Substitutions in an antibody Fv against a Pantoea wallisii fimbrial protein

An arginine with aromatic neighbours marks this site on the fimbrial-type adhesion domain-containing protein of Pantoea wallisii. The binder is an antibody Fv, numbered sequentially along each chain. All structures are predicted, and effects on binding are judged from those predictions, not measured.

Target: MLFTSIAVFADVTITVKGNIIAPPSCVINSGGTATTDFGSFNATEVDGFSHRKEVAYTVSCQSPPSNLMKLRIDGTQADFGFALKTDKPDLALTLFKDSQQIQLGQWVNFTWPTLPKLYAVPAKRPGSTLTGGDFSASATLVVDYQ

Starting design: VH: EVQLVESGGGLVQPGKSLKLSCEASGFLFDFYYMHWVRQAPGRGLESVAYINQDGDKTKYADAVKGRFTVSRDNAKNLLFLQMNILKSEDTAMYYCARRDPFRTYWGQGTMVTVSS VL: DIQMTQSPSSLPASLGDRVTINCQASQDIGIDLNWYQQKPGKAPKLLIYYTDELEDGVPSRFSGSGSGRDSSFTISSLESEDIGSYYCQQQKSKRITFGPGTKLEIK

Folding the sequences together gives this model.
């Protein structure tokens, strides 16, 4: 009898640091970082649509000069596609604003105080076999006025 | 823009074979599982098969297991459905589909009619 | 596989009526559920994704709700252009599956 080893990701997180270009009428993540935990899942479940996770973040503004704002996510792109690099070479995170996939560095509009939902979805390098273990990724959320 | 264009449908006799194709554009084809979905005339939608990114894992509806084979050519952005031993109940519009975490993208469909 | 059921299978309704279609899954799908409208001879058109999120360009009279195994779709005030078939579709599992459909008819 052959036993097939199944790789499992144990602690999967994304950390988002905030940055704002405009005058200090707004604060992202209370001036700190926000961490989102994906929990544990099987590496064979990385299919580009499973294990979607909403990315935690906040934007708090006082008397902003405009409610018409935009955001972008900055970070290191994986070398195999339009995805946020993780510390696991063949694993990346595709990013979504609401239901629409976005790229790193892409500005997307929103109207404060309604914050768009941001999601991250595991994706693998085409042709690779993922190994188990922990992974993490980090990104910077940048907010500006339209 | 995600575009999926099916082809290869037609009229075929029971017991014969037919191969459907789907040409994909507007996205990184080899990042995604691809799907075939069918709809018999006057009937609901039925998922037929899917294939993973690399083409090495497939899954089939019970009604088509052993008769249908899904495959893909990632270099050409093509998805295929080889349909063998066709039966009259396989008569349907066949759609190529791609999913992401939120929705499924559909082609226009190609009609397969299996009749004596 | 996750089996999906819908009720009712056929739904006659009058213009202006509030219409509700129910969908049940054979196991927990959380909020991974879409609703499609299909006109004869056309591919399905996405109306609602992720249980309650309205697709761009879809009128606000359409809405969805639910979680787990039970979901519903509502048209707040039926218009003549809403005639067609409606399908729920789960996205929890790798093989997507559909409800059997609800045929919405005026009268």

At the start, heavy-chain P101 and F102 in CDR-H3 lie against that arginine, target R52, and the hydrophobic residues around it. Heavy-chain F31 rests on target F80 and P126, while salt bridges reach target D47, R52, K117 and K124. Each variant is built on the best design so far, the working design, and compared with it.

Per the model, light-chain R95F probably enhances recognition of the target. Neither side chain at this CDR-L3 position makes a lasting target contact, so any benefit appears indirect. Elsewhere, light-chain Y49 gains a hydrogen bond to the backbone of target S99, and light-chain D56 approaches the like-charged target D98. The substitution is kept.

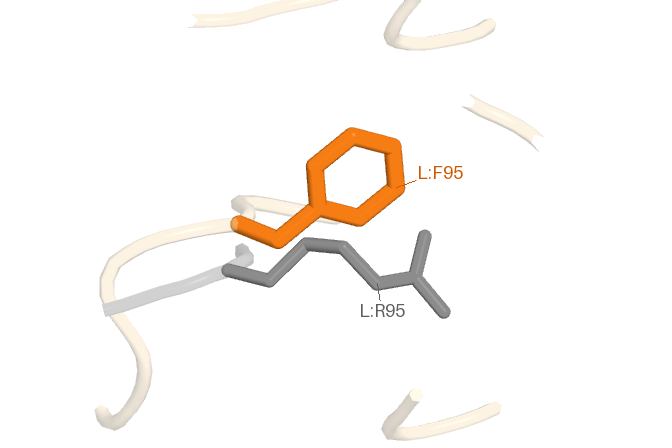
Light-chain R95F, old side chain gray and new orange, with no target residue (blue in close-ups) near enough to draw. Only one of the repeated predictions is pictured each time, with dashes for its possible hydrogen bonds; a bond that most other predictions lack is treated as absent in the text.

After light-chain D32E, the binder is predicted to hold on about as tightly as the working design does. This CDR-L1 residue keeps its salt bridge with target R52, which seems to tolerate the longer acid. Heavy-chain L28 slips away from target G81. The variant is not adopted.

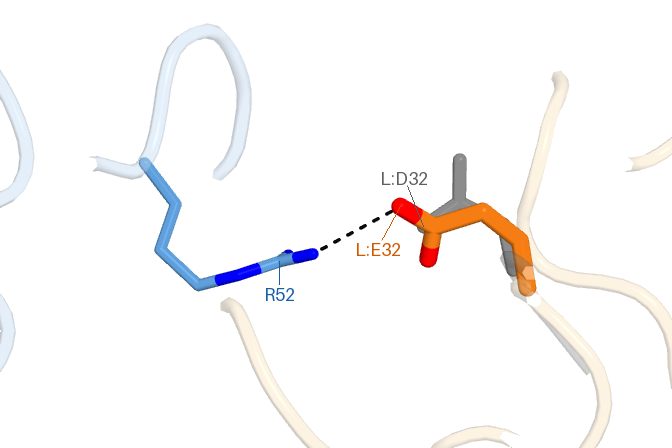
Light-chain D32E beside target R52.

The binder bearing heavy-chain R99K and F102I with light-chain Y50F and D56Y underperforms the working design in the prediction. Heavy-chain K99 still meets target F49, but I102 gives up target R52 and F96, retaining S99 and Y119. Light-chain F50 lacks the hydroxyl that bonded to target R52, and light-chain Y49 loses its backbone hydrogen bond. These losses plausibly outweigh removing the acid near target D98, though their shares cannot be separated. None of the substitutions is kept.

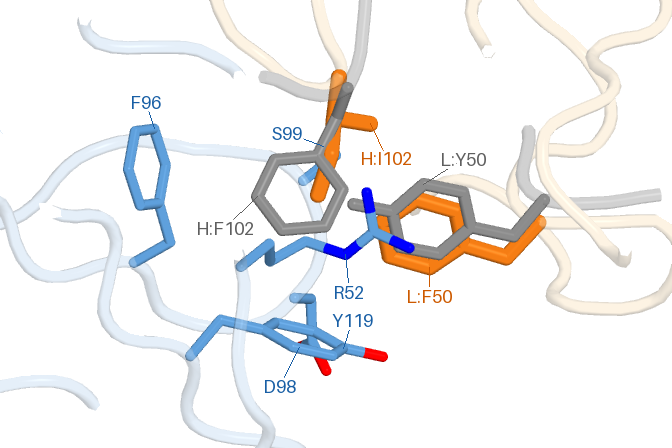
Heavy-chain F102I and light-chain Y50F with target R52, F96, D98, S99 and Y119.

With heavy-chain L28K and T104L plus light-chain D32E and K94P, the modelled binder holds the target more firmly. Heavy-chain K28 grazes target F82 where leucine lay against G81, and position 104 stays out of steady contact. Light-chain E32 loses the salt bridge to target R52, while P94 loses the one to target D47 but stays against F49. Heavy-chain F31 now also reaches target F82. That aromatic packing may help, but the contacts explain the gain poorly, and no single substitution can take credit. All four enter the working design.

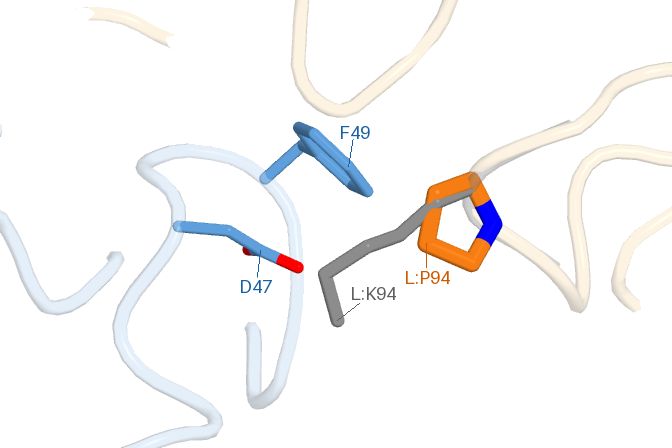
Light-chain K94P beside target D47 and F49.

Flag on light-chain P94K: probably no change in predicted affinity. The reversion restores the salt bridge to target D47, and heavy-chain Q53 gains a hydrogen bond to that residue's backbone. Such polar contacts may only just repay the cost of shedding water and ordering a lysine. Proline stays.

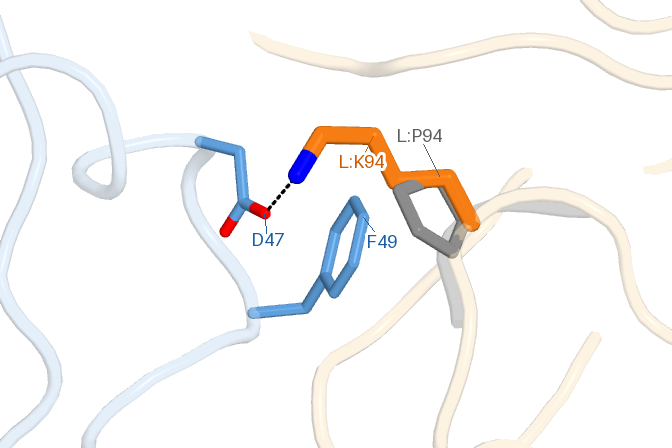
Light-chain P94K beside target D47 and F49.

Flagging heavy-chain F31V: predicted to be looser than the working design. In CDR-H1, phenylalanine spans target F80, F82 and P126, whereas valine reaches only P126. A small hydrophobic side chain is apparently too short to engage the target's rings. Phenylalanine is retained.

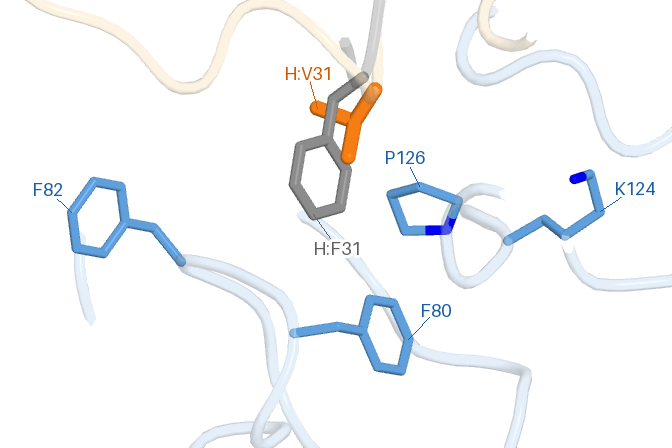
Heavy-chain F31V with target F80, F82, K124 and P126.

Per the model, heavy-chain Y33R and P101G with light-chain Y49P and P94N probably impair recognition severely. The variant cannot be placed reliably, so its contacts are unknown. In the working design, heavy-chain Y33 and P101 and light-chain P94 all touch target F49, and light-chain Y49 bonds to target S99. Stripping nonpolar cover from target F49 could be costly, as could a floppier CDR-H3 or a proline in the framework. The set is dropped.

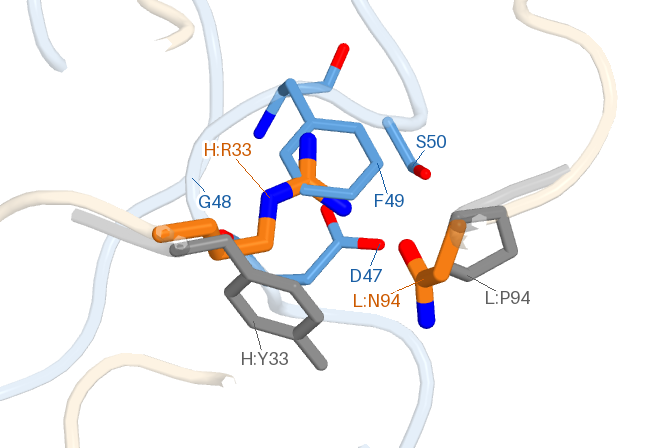
Heavy-chain Y33R and light-chain P94N, laid onto the earlier design's pose, with target D47, G48, F49 and S50.

After heavy-chain R99M, the binder is expected to hold on far more loosely than the working design does. Methionine still lies against target F49, but heavy-chain Y33 leaves that ring, and light-chain Y49 and Y50 lose their hydrogen bonds to target S99 and R52. A new bond from heavy-chain R103 to target S99 does not appear to compensate. The arginine, which stays, may help organize the surrounding binding surface.

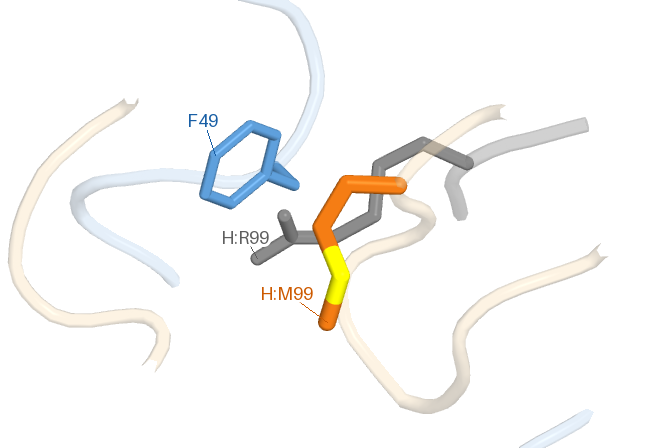
Heavy-chain R99M beside target F49.

The binder bearing heavy-chain F31V, Y32F and F102L with light-chain Y49F falls far below the working design in computed binding. No trustworthy pose emerges. The tyrosine replacements remove hydroxyls from residues that bonded to target Q101 and S99, and leucine replaces the ring beside target R52 and F96. Only F31V has been tested alone, and it likely contributes. The working design stands.

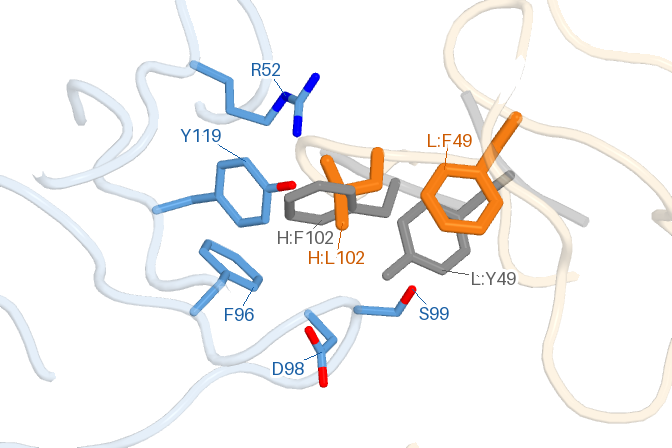
Heavy-chain F102L and light-chain Y49F with target R52, F96, D98, S99 and Y119.

With heavy-chain F31W, D54Y and R99W plus light-chain Y49T, the binder is predicted to hold the target much less firmly. Its placement is too uncertain to read contacts from. Tyrosine cannot reproduce the CDR-H2 salt bridge to target K124, the tryptophans may crowd target F82 and F49, and threonine may fall short of target S99. Nothing is carried forward.

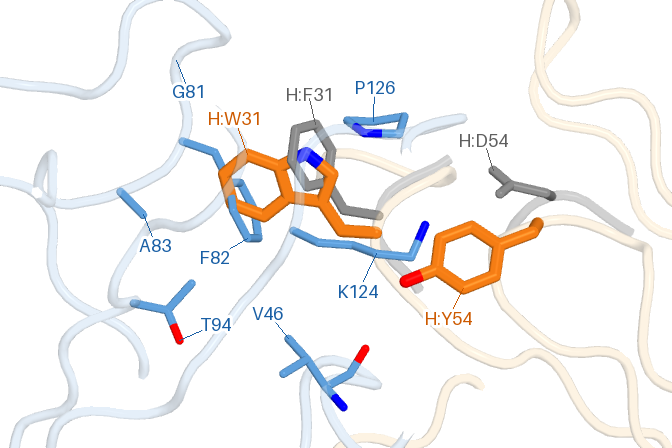
Heavy-chain F31W and D54Y, laid onto the earlier design's pose, near target V46, F82, K124 and P126.

Flag on heavy-chain D54A and R99H with light-chain Y49L and E55N: a large predicted affinity loss. Alanine forfeits the salt bridge to target K124 and the hydrogen bond to the backbone of target G127, although histidine still touches target F49. Both new light-chain residues let go of target S99, and light-chain E53 loses its salt bridge with target K117. This broad loss of polar contacts is a plausible cause, and the variant is set aside.

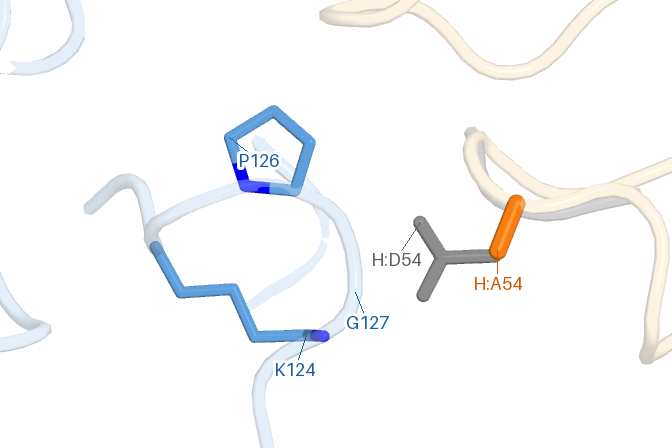
Heavy-chain D54A with target K124, P126 and G127.

Flagging heavy-chain K28L, F31H and Y32H with light-chain E53M: probably indistinguishable from the working design in the model. Heavy-chain L28 settles against target F82. Heavy-chain H31 leaves that ring but keeps target F80 and P126, adding a hydrogen bond to the F80 backbone, while heavy-chain H32 loses target F82 and Q101. Light-chain M53 touches target K117 without a charge pair. Elsewhere, heavy-chain Q53 bonds to the backbone of target D47, and heavy-chain R99 nears the like-charged target R52. Gains and losses may cancel, and the working design is unchanged.

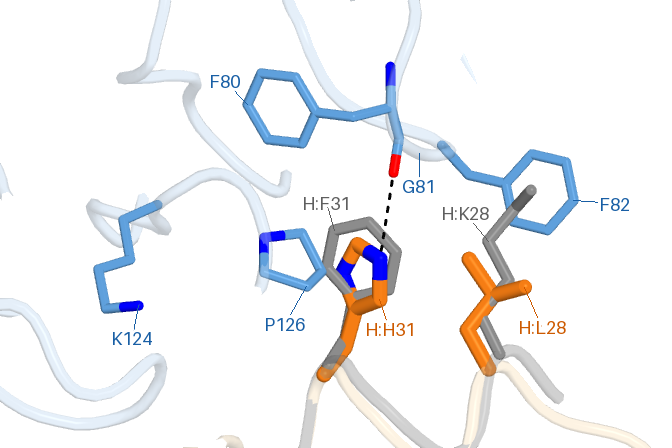
Heavy-chain F31H and K28L with target F80, G81, F82, K124 and P126.

Per the model, heavy-chain F31Y and F102L with light-chain I31Y and P94D probably weaken recognition greatly. Without a dependable pose, the reasons are conjecture. Leucine removes the CDR-H3 ring, and aspartate brings negative charge toward target D47. The tyrosines add bulk where heavy-chain F31 met target F80 and F82, and where light-chain I31 only brushed target R52. The set is discarded.

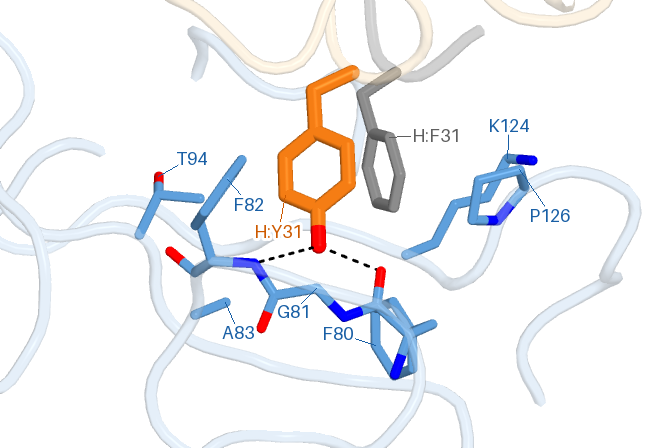
Heavy-chain F31Y near target F80, F82, K124 and P126.

After light-chain Y50R, the modelled binder holds on more loosely than the working design does. The CDR-L2 tyrosine both lies against target R52 and hydrogen-bonds to it. Arginine replaces these contacts with a nearby positive charge, which probably repels it. Tyrosine stays.

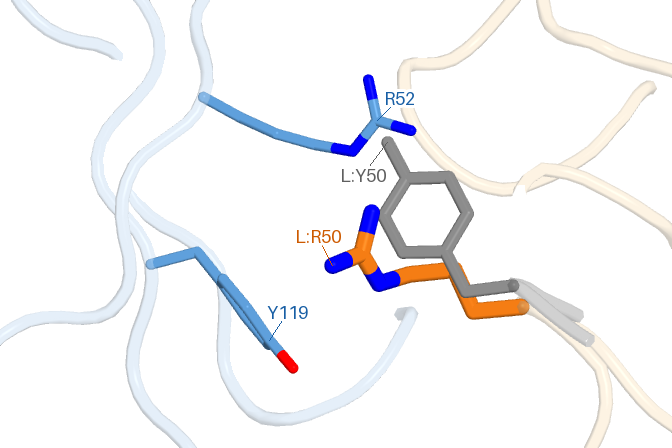
Light-chain Y50R beside target R52 and Y119.

The best design overall carries heavy-chain L28K and T104L with light-chain D32E, K94P and R95F. It is predicted to bind far better than the start, with a confidently modelled interface.

Final design: VH: EVQLVESGGGLVQPGKSLKLSCEASGFKFDFYYMHWVRQAPGRGLESVAYINQDGDKTKYADAVKGRFTVSRDNAKNLLFLQMNILKSEDTAMYYCARRDPFRLYWGQGTMVTVSS VL: DIQMTQSPSSLPASLGDRVTINCQASQDIGIELNWYQQKPGKAPKLLIYYTDELEDGVPSRFSGSGSGRDSSFTISSLESEDIGSYYCQQQKSPFITFGPGTKLEIK

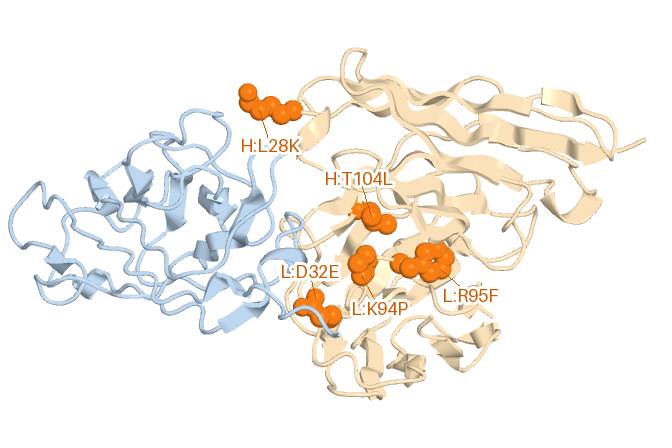
The final complex, target pale blue and binder pale orange, with side chains that differ from the start as orange spheres.

The predictions favor a ring at heavy-chain 31 to cover target F80, F82 and P126, with histidine tolerated in one combination. They also favor arginine at heavy-chain 99 beside target F49, and tyrosine at light-chain 50 against target R52. Single substitutions support each position. Evidence from combined changes is weaker, but favors keeping heavy-chain Y33 and P101 around target F49, F102 against target R52 and F96, D54 opposite target K124, and light-chain Y49 and E55 at target S99. Salt bridges from light-chain 32 and 94 appear dispensable, and phenylalanine is preferred to arginine at light-chain 95 despite making no steady contact. The predictions argue against shrinking heavy-chain 31 to valine, treating heavy-chain R99 as merely a hydrophobic contact, or pointing a positive charge at target R52 from light-chain 50.